# Side-chain replacements in a minibinder against a TetR family regulator

The starting design was a 63-residue minibinder modelled against a TetR family transcriptional regulator from Bacillaceae. All structures and binding effects described here were predicted by computation; none was measured in the laboratory.

Target sequence: MSPRRPASQDLTLEMILQAAQNQFLENDYSHVSMRSIAKELGCSHGALYHHFKNKAELFYAIVEQDFRKLDLLTNQTLLEDGTKKKKLSLIFLRFIQFGLDNQSSYEIMFMYRSEEVNSLAKEVAYLSYKNFADTVGSLCEGHIRIKDIWSTFLSLHGFVSHYCGYPRVDSFADVKEVAEAHVEFLLKIYES

Starting binder sequence: MRSRFSRFSSDDDHGGGGSWFFDFMEEFFDAFFRSGALFDDNYYYSPDTFFFDENGKFYFVRL

The binder's third helix laid W20, F21, F24, M25 and F28 against a largely hydrophobic helical surface that included target F110, Y126, Y129, W150 and F153. The following loop ran alongside target H143 to K147, with binder Y43 and Y45 making backbone hydrogen bonds. A strand placed binder F50 and F52 on the target helix bearing Y126 and K130, while the binder's first helix met target E107 and M111.

Each mutant was made from, and compared with, the best design so far, termed the incumbent. Replacements always refer to the binder.

## 1. Mutant E27F, T49F

Binder E27 formed a salt bridge with target K122 and a hydrogen bond with Y126, while T49 rested on target I146. With phenylalanine at both positions, binding was predicted to weaken, and the starting design was retained. The mutant could not be placed reliably. Phenylalanine cannot reproduce glutamate's polar interactions and may have crowded position 49, but the two effects were not separated.

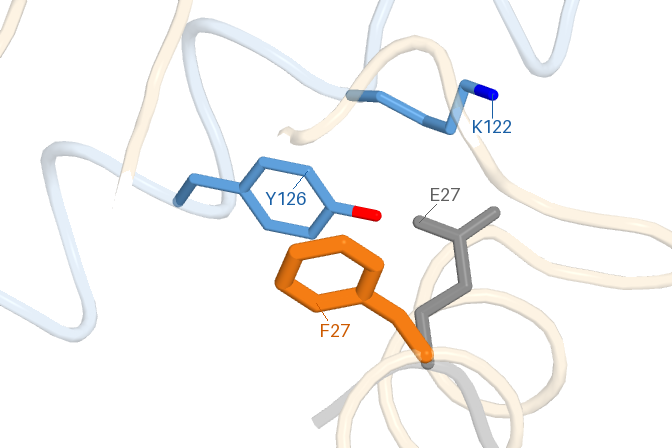
E27F near target K122 and Y126, with the old side chain in gray, the new one in orange and target residues in blue. Dashes in these pictures mark polar contacts in a single prediction; the text counts only contacts that most of the models share.

## 2. Mutant R2E, E27Q, P47G, F58R

Binder R2 hydrogen-bonded to the backbone of target E26, E27 paired with target K122, the P47 backbone bonded to target K130, and F58 grazed target Y126. Together, the replacements were expected to reduce affinity and were discarded. No dependable binding mode emerged. Reversing a charge, neutralizing a salt bridge, loosening a loop and exchanging a ring for a charged chain could each have contributed.

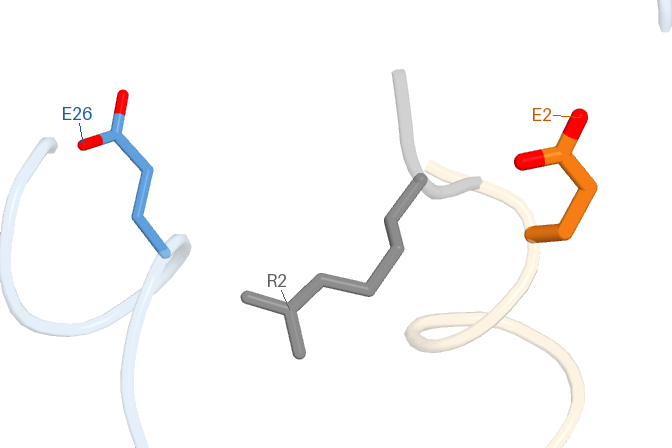
R2E near target E26, with the mutant laid onto the earlier design's pose.

## 3. Mutant S19M, M25I, D41W, F50G

Binder S19 lay against target M111, M25 against W150, and F50 against Y129 and K130; binder D41 formed salt bridges with target R145 and K147. The modelled interface deteriorated, leaving the incumbent in place. The mutant's position was uncertain. Loss of the aspartate's charge or the phenylalanine's ring offered plausible explanations, although neither was isolated here.

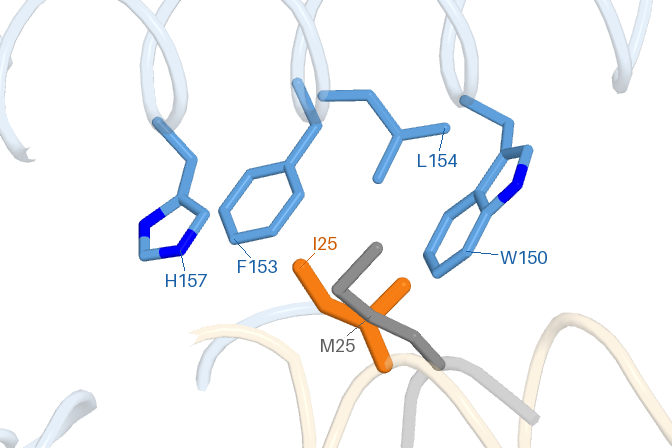
M25I among target W150, F153, L154 and H157.

## 4. Mutant F32L

Binder F32, in the third helix, touched target I146. The leucine mutant was predicted to bind more tightly and became the incumbent. L32 leaned on target W150 instead, and binder F24, F50 and F52 gained contacts with target A125, Y126 and E123, respectively, although binder F5 and W20 gave up some interactions. The smaller, still hydrophobic side chain may have let the helix settle more closely.

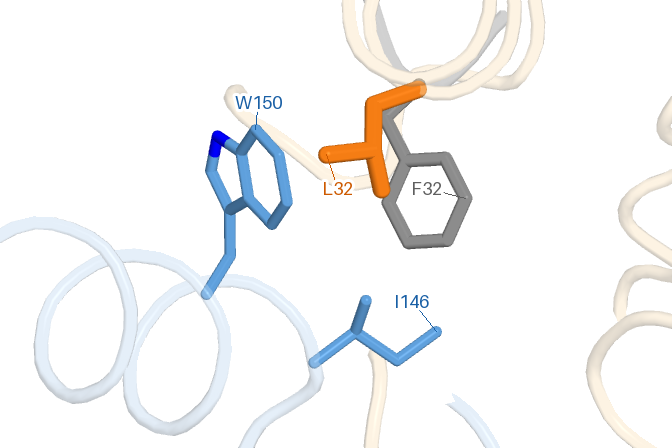
F32L beside target I146 and W150.

## 5. Mutant S19Y, F21I, A37V, Y45R

Binder S19 bonded to the backbone of target F110, F21 nestled against target F110, A125 and F153, and A37 brushed target I146 and K147. Binder Y45 lay among target A133, I146 and I149 and hydrogen-bonded to D134 and I144. The predicted effect was negative, and the mutant was dropped. It had no convincing placement, possibly because well-embedded rings had been removed or because position 19 could not accommodate tyrosine.

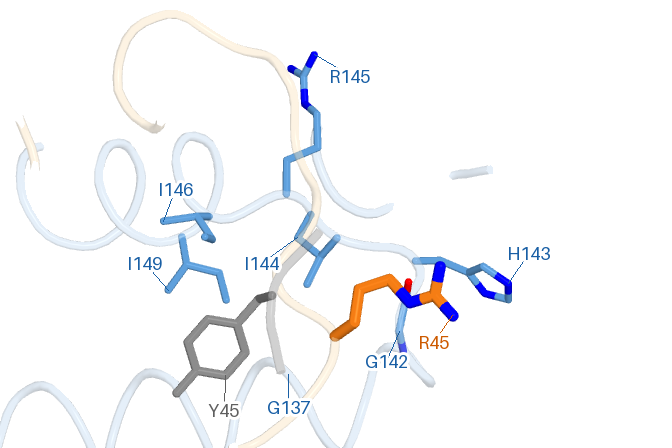
Y45R near target G137, G142 to I146 and I149, with the mutant laid onto the earlier design's pose.

## 6. Mutant F51A

Binder F51, in the first strand, made only glancing contact with target Y126. Truncation to alanine left predicted binding essentially unchanged, and the incumbent stood. A51 had no persistent target contact, and gains and losses elsewhere mostly involved binder W20. The ring apparently contributed little to the interface.

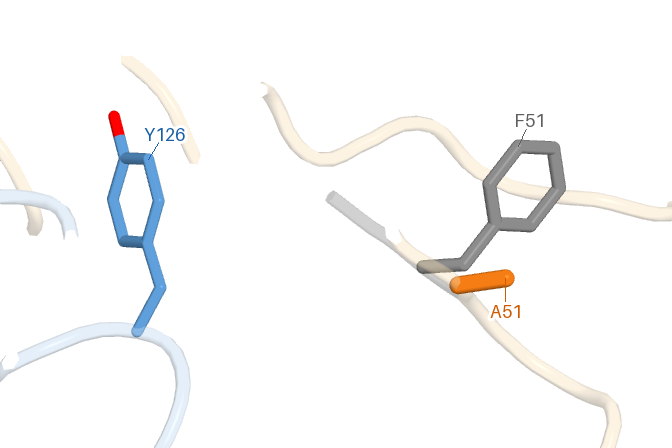
F51A near target Y126.

## 7. Mutant G16S, W20V

Binder G16 had no lasting target contact, whereas W20 reached into a hydrophobic pocket that included target F59, V63, F67, M109 and A121. The predicted effect was roughly neutral, and neither replacement was kept. Neither new residue engaged the target consistently, and binder F21 lost touch with target A125. The contacts did not explain this tolerance, which suggested that the tryptophan was worth less than its extensive packing implied.

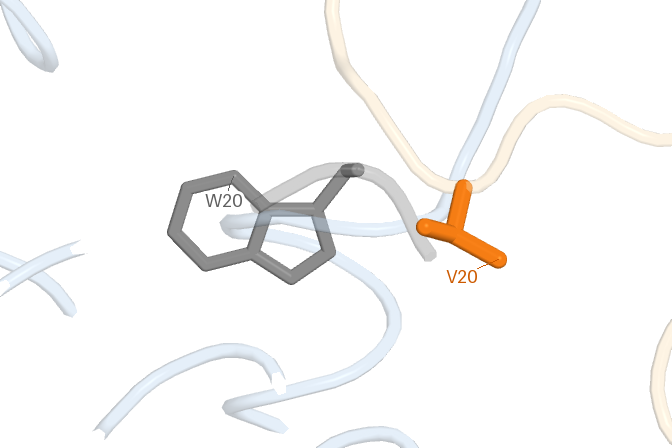
W20V, with the old binder laid onto the new pose and no target residue close enough to be drawn.

## 8. Mutant M25R, Y45N

Binder M25 rested on target W150, and Y45 combined packing against target A133, I146 and I149 with hydrogen bonds to D134 and I144. The modelled interface deteriorated sharply, so the pair was rejected. No reliable complex was obtained. Asparagine probably could not cover the tyrosine's hydrophobic patch, and arginine brought a charge to a nonpolar surface; either could have been responsible.

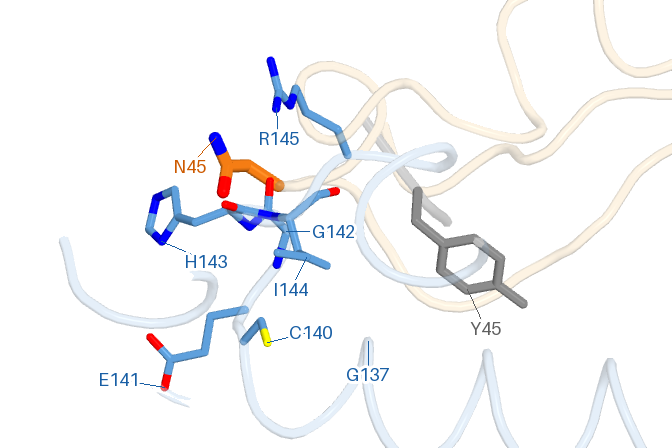
Y45N near target G137 and C140 to R145, with the mutant laid onto the earlier design's pose.

## 9. Mutant F52M

Binder F52 lay across target E123 and Y126 from the first strand. Methionine was predicted to strengthen binding and was carried forward. It kept the same partners, and the backbone of binder G56 gained a hydrogen bond to target K122, although the salt bridge from binder E27 and some packing by T49 and F50 disappeared. A flexible side chain may have fitted this helix surface better than a rigid ring.

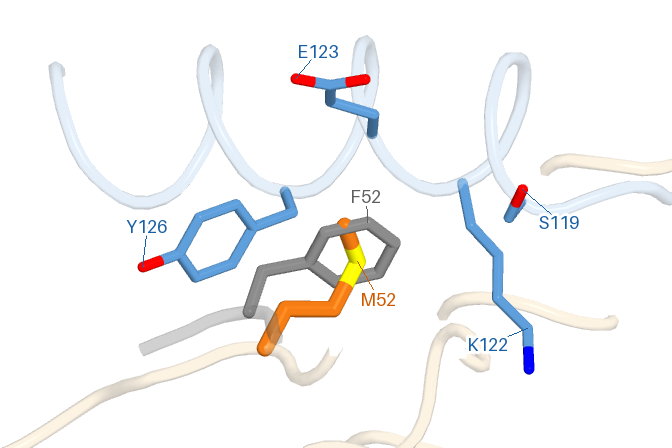
F52M near target S119, K122, E123 and Y126.

## 10. Mutant W20P, F21W

Early in the third helix, binder W20 contacted target V63, F67, A121 and A125, while F21 touched target F110 and F153. The double replacement was expected to enhance affinity and gave a new incumbent. P20 sat against target V63, N118 and A121. W21 spread across target F110, W150, F153 and H157 and made a backbone hydrogen bond with M109, and binder E27 regained its salt bridge. Proline suits the start of a helix, and the larger ring may have filled the aromatic cluster better, but the credit belonged to the pair.

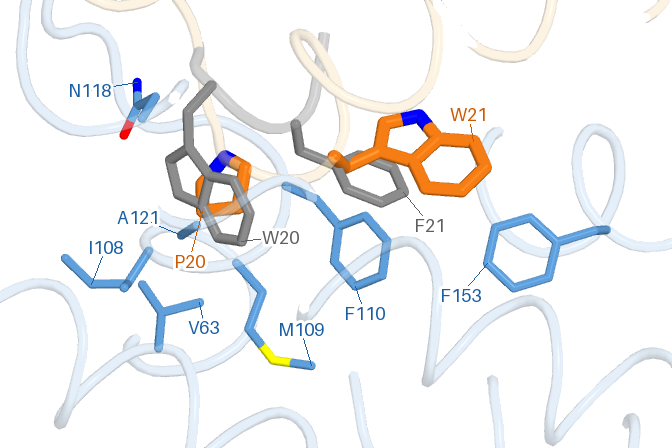
W20P and F21W among target V63, I108, M109, F110, N118, A121 and F153.

## 11. Mutant P47A

The backbone of binder P47, in the loop before the first strand, hydrogen-bonded to target K130. The alanine mutant was predicted to bind more weakly, so proline stayed. The hydrogen bond survived, and binder D23 even gained contact with target K122. The contacts therefore offered no explanation; proline's rigidity may have helped hold the loop in shape.

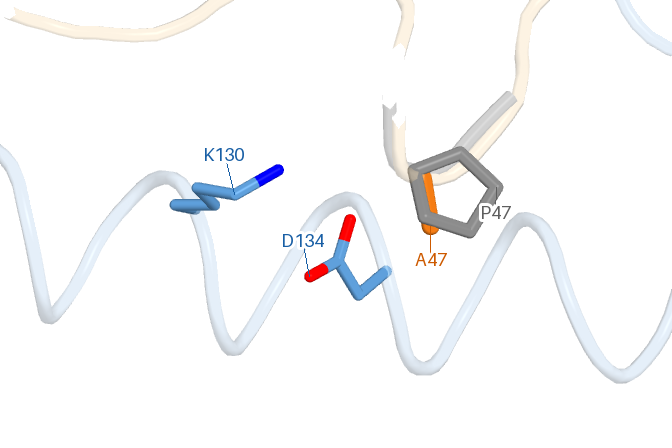
P47A near target K130 and D134.

## 12. Mutant W21D

Binder W21 occupied the cluster of target F110, W150, F153 and H157. Aspartate was expected to reduce affinity and was not adopted. The binder shifted, leaving D21 near the like charge of target E115. Binder M25 moved onto target F153 and H157, while binder F24 lost target Y126. A small acid presumably could not replace a large ring in this nonpolar site.

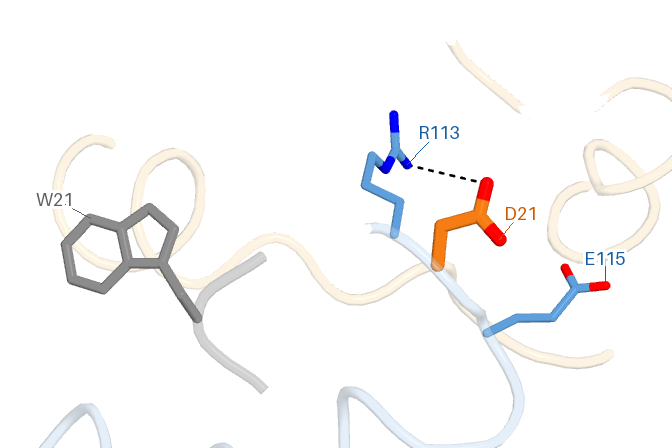
W21D near target R113 and E115, with the old binder laid onto the new pose.

## 13. Mutant D13F, G15E, F22E, D23A

Binder D13 only skimmed target R113, G15 and F22 had no stable target contacts, and D23 touched target N118. The modelled interface improved, and all four replacements entered the incumbent. E22 formed a salt bridge with target R113, and A23 fitted against target N118 and K122; F13 and E15 remained peripheral. Binder P20 reached target F67, while binder R4 and F5 lost interactions. The new charge pair and the helix-favoring alanine were plausible contributors, though neither was tested alone.

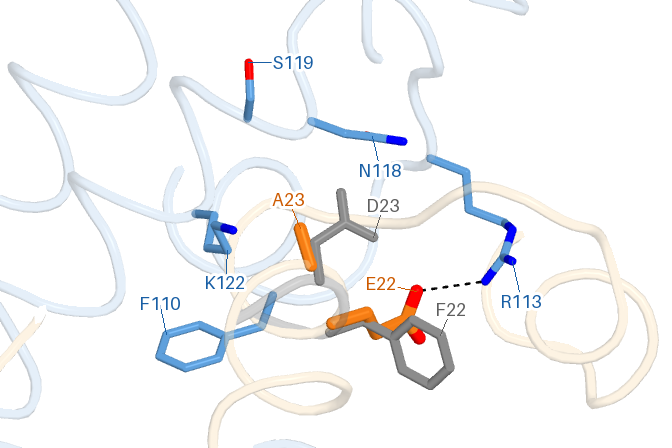
D23A and F22E near target F110, R113, N118, S119 and K122.

## 14. Mutant S19I, Y44S

Binder S19 hydrogen-bonded to the backbone of target F110, and Y44 lay on target H143 and R145. Binding was predicted to weaken greatly, and the incumbent was kept. I19 touched target F110 through R113 without the hydrogen bond, while S44 bonded to H143 but lost the ring's packing. The backbone bonds from binder G17 to target R113 and from binder W21 to target M109 also vanished. Isoleucine may have displaced this segment, although the lost tyrosine could have mattered as much.

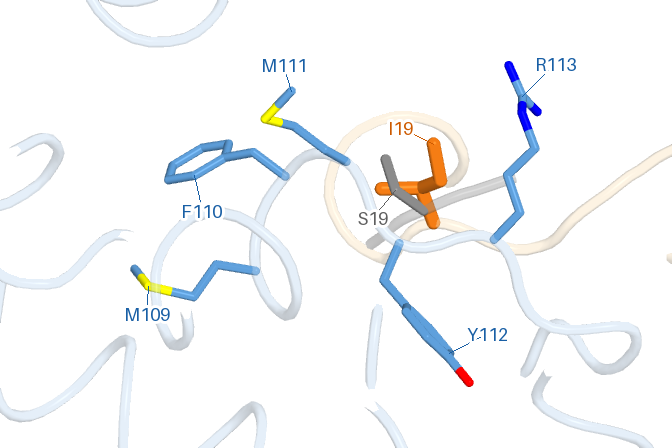
S19I beside target M109, F110, M111, Y112 and R113.

## 15. Mutant A23I, F24D, L32R, F60Y

Binder A23 touched target N118 and K122, and F24 sat among target K122, A125, Y126 and Y129. Binder L32 contacted target W150, and F60 target I146. The predicted effect was strongly negative, and nothing was carried forward. The mutant lacked a trustworthy pose, plausibly because positions 24 and 32 now presented charges to hydrophobic surface, though no single replacement could be blamed.

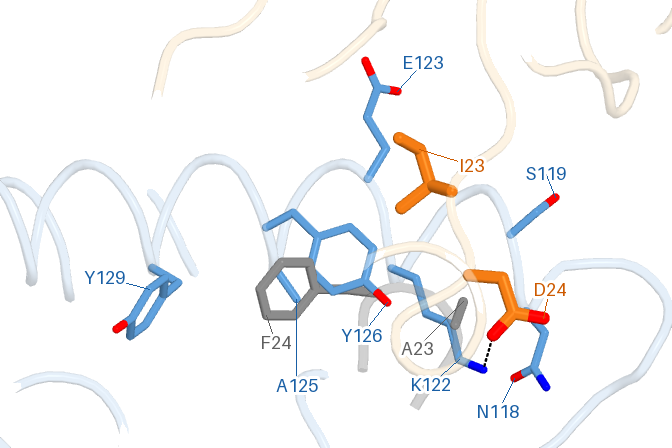
F24D and A23I near target N118, K122, A125, Y126 and Y129.

## 16. Mutant F50S

Binder F50 covered target Y126, Y129, K130 and A133. With serine there, the binder was predicted to bind more weakly, and phenylalanine was retained. S50 hydrogen-bonded to target Y126, as did the backbone of binder F51, but the ring's packing was gone and binder P20, A23 and Y45 also lost contacts. The new polar bonds apparently did not repay the lost hydrophobic coverage.

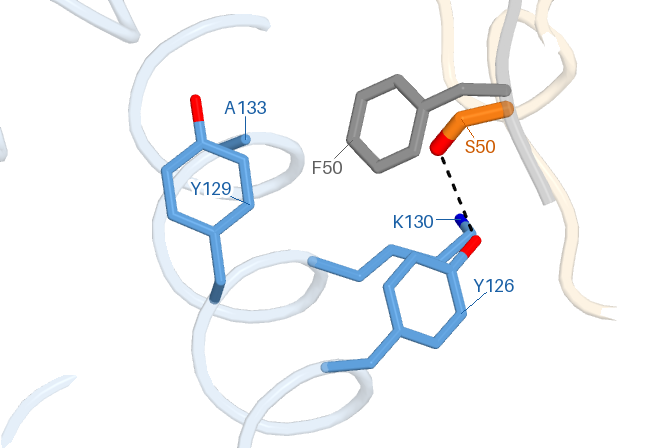
F50S beside target Y126, Y129, K130 and A133.

## 17. Mutant F24E

Binder F24, on the third helix, was wedged among target K122, A125, Y126 and Y129. Glutamate was expected to reduce affinity severely, and the incumbent remained. The mutant could not be positioned with confidence. Despite the nearby lysine, the site seemed to need a nonpolar ring, probably because burying a carboxylate is costly. This agreed with mutant 15, which also carried an acid here.

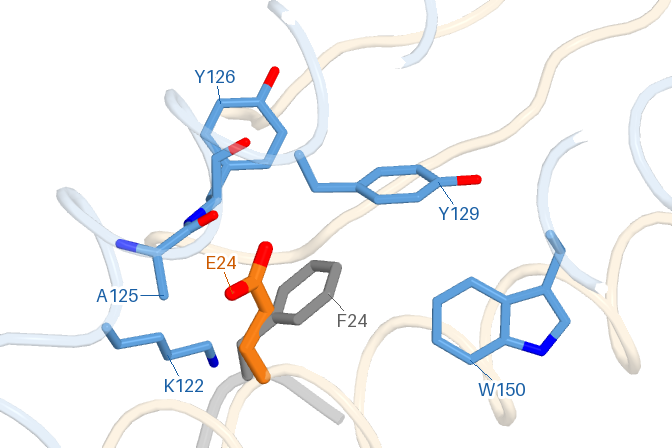
F24E among target K122, A125, Y126, Y129 and W150.

## 18. Mutant M25S, D30K

Binder M25 leaned on target W150, while D30, in the same helix, had no regular target partner. The pair was predicted to strengthen binding and was adopted. S25 scarcely reached W150, K30 remained out of steady contact, and binder L38 lost target K147. These contacts did not account for the gain. Serine may have relieved crowding beside binder W21, or lysine may have eased repulsion within the acidic binder.

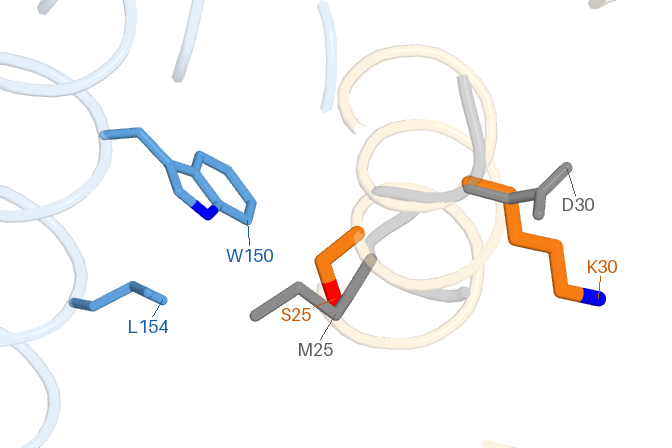
M25S and D30K, shown with target W150 and L154.

## The resulting design

Mutant 18 was the best design overall, carrying D13F, G15E, W20P, F21W, F22E, D23A, M25S, D30K, F32L and F52M. It was predicted to bind far more tightly than the starting design, and its interface was modelled with confidence.

Final binder sequence: MRSRFSRFSSDDFHEGGGSPWEAFSEEFFKALFRSGALFDDNYYYSPDTFFMDENGKFYFVRL

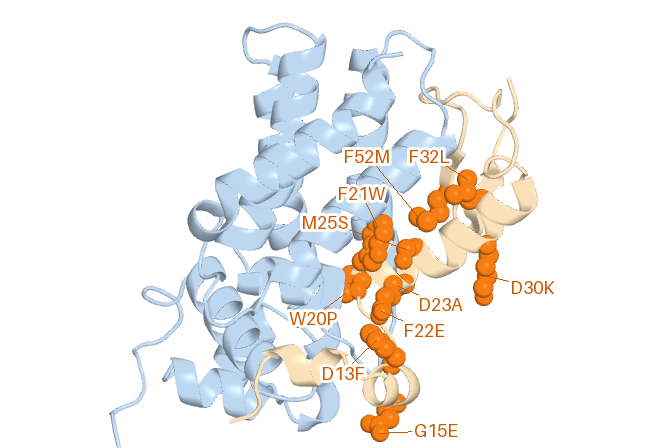
The whole final complex, with the target in pale blue, the binder in pale orange and side chains that differ from the start as orange spheres.

## What the predictions favored

The predictions favored an aromatic core: binder W21 against target F110, W150 and F153, with binder F24 and F50 around target Y126 and Y129. Single replacements supported each of these positions, most strongly 24. Beside this core, leucine at binder position 32 and methionine at 52 were preferred to phenylalanine, and proline at 47 to alanine. Large side chains appeared unnecessary at 20, 25 and 51.

Other preferences rested on contacts and combined replacements, and were less certain. They included a small hydrogen-bonding residue at binder position 19, tyrosines at 44 and 45 along the target's H143 to I146 segment, and acids at the rim, where binder E22 met target R113, E27 met K122, and D41 met R145 and K147.

The changes to avoid were acids at binder positions 21 and 24, a small polar residue at 50 and, more tentatively, bulk at 19. The modelled target favored well-fitted nonpolar side chains at the center of the site, with complementary charges kept to its edges.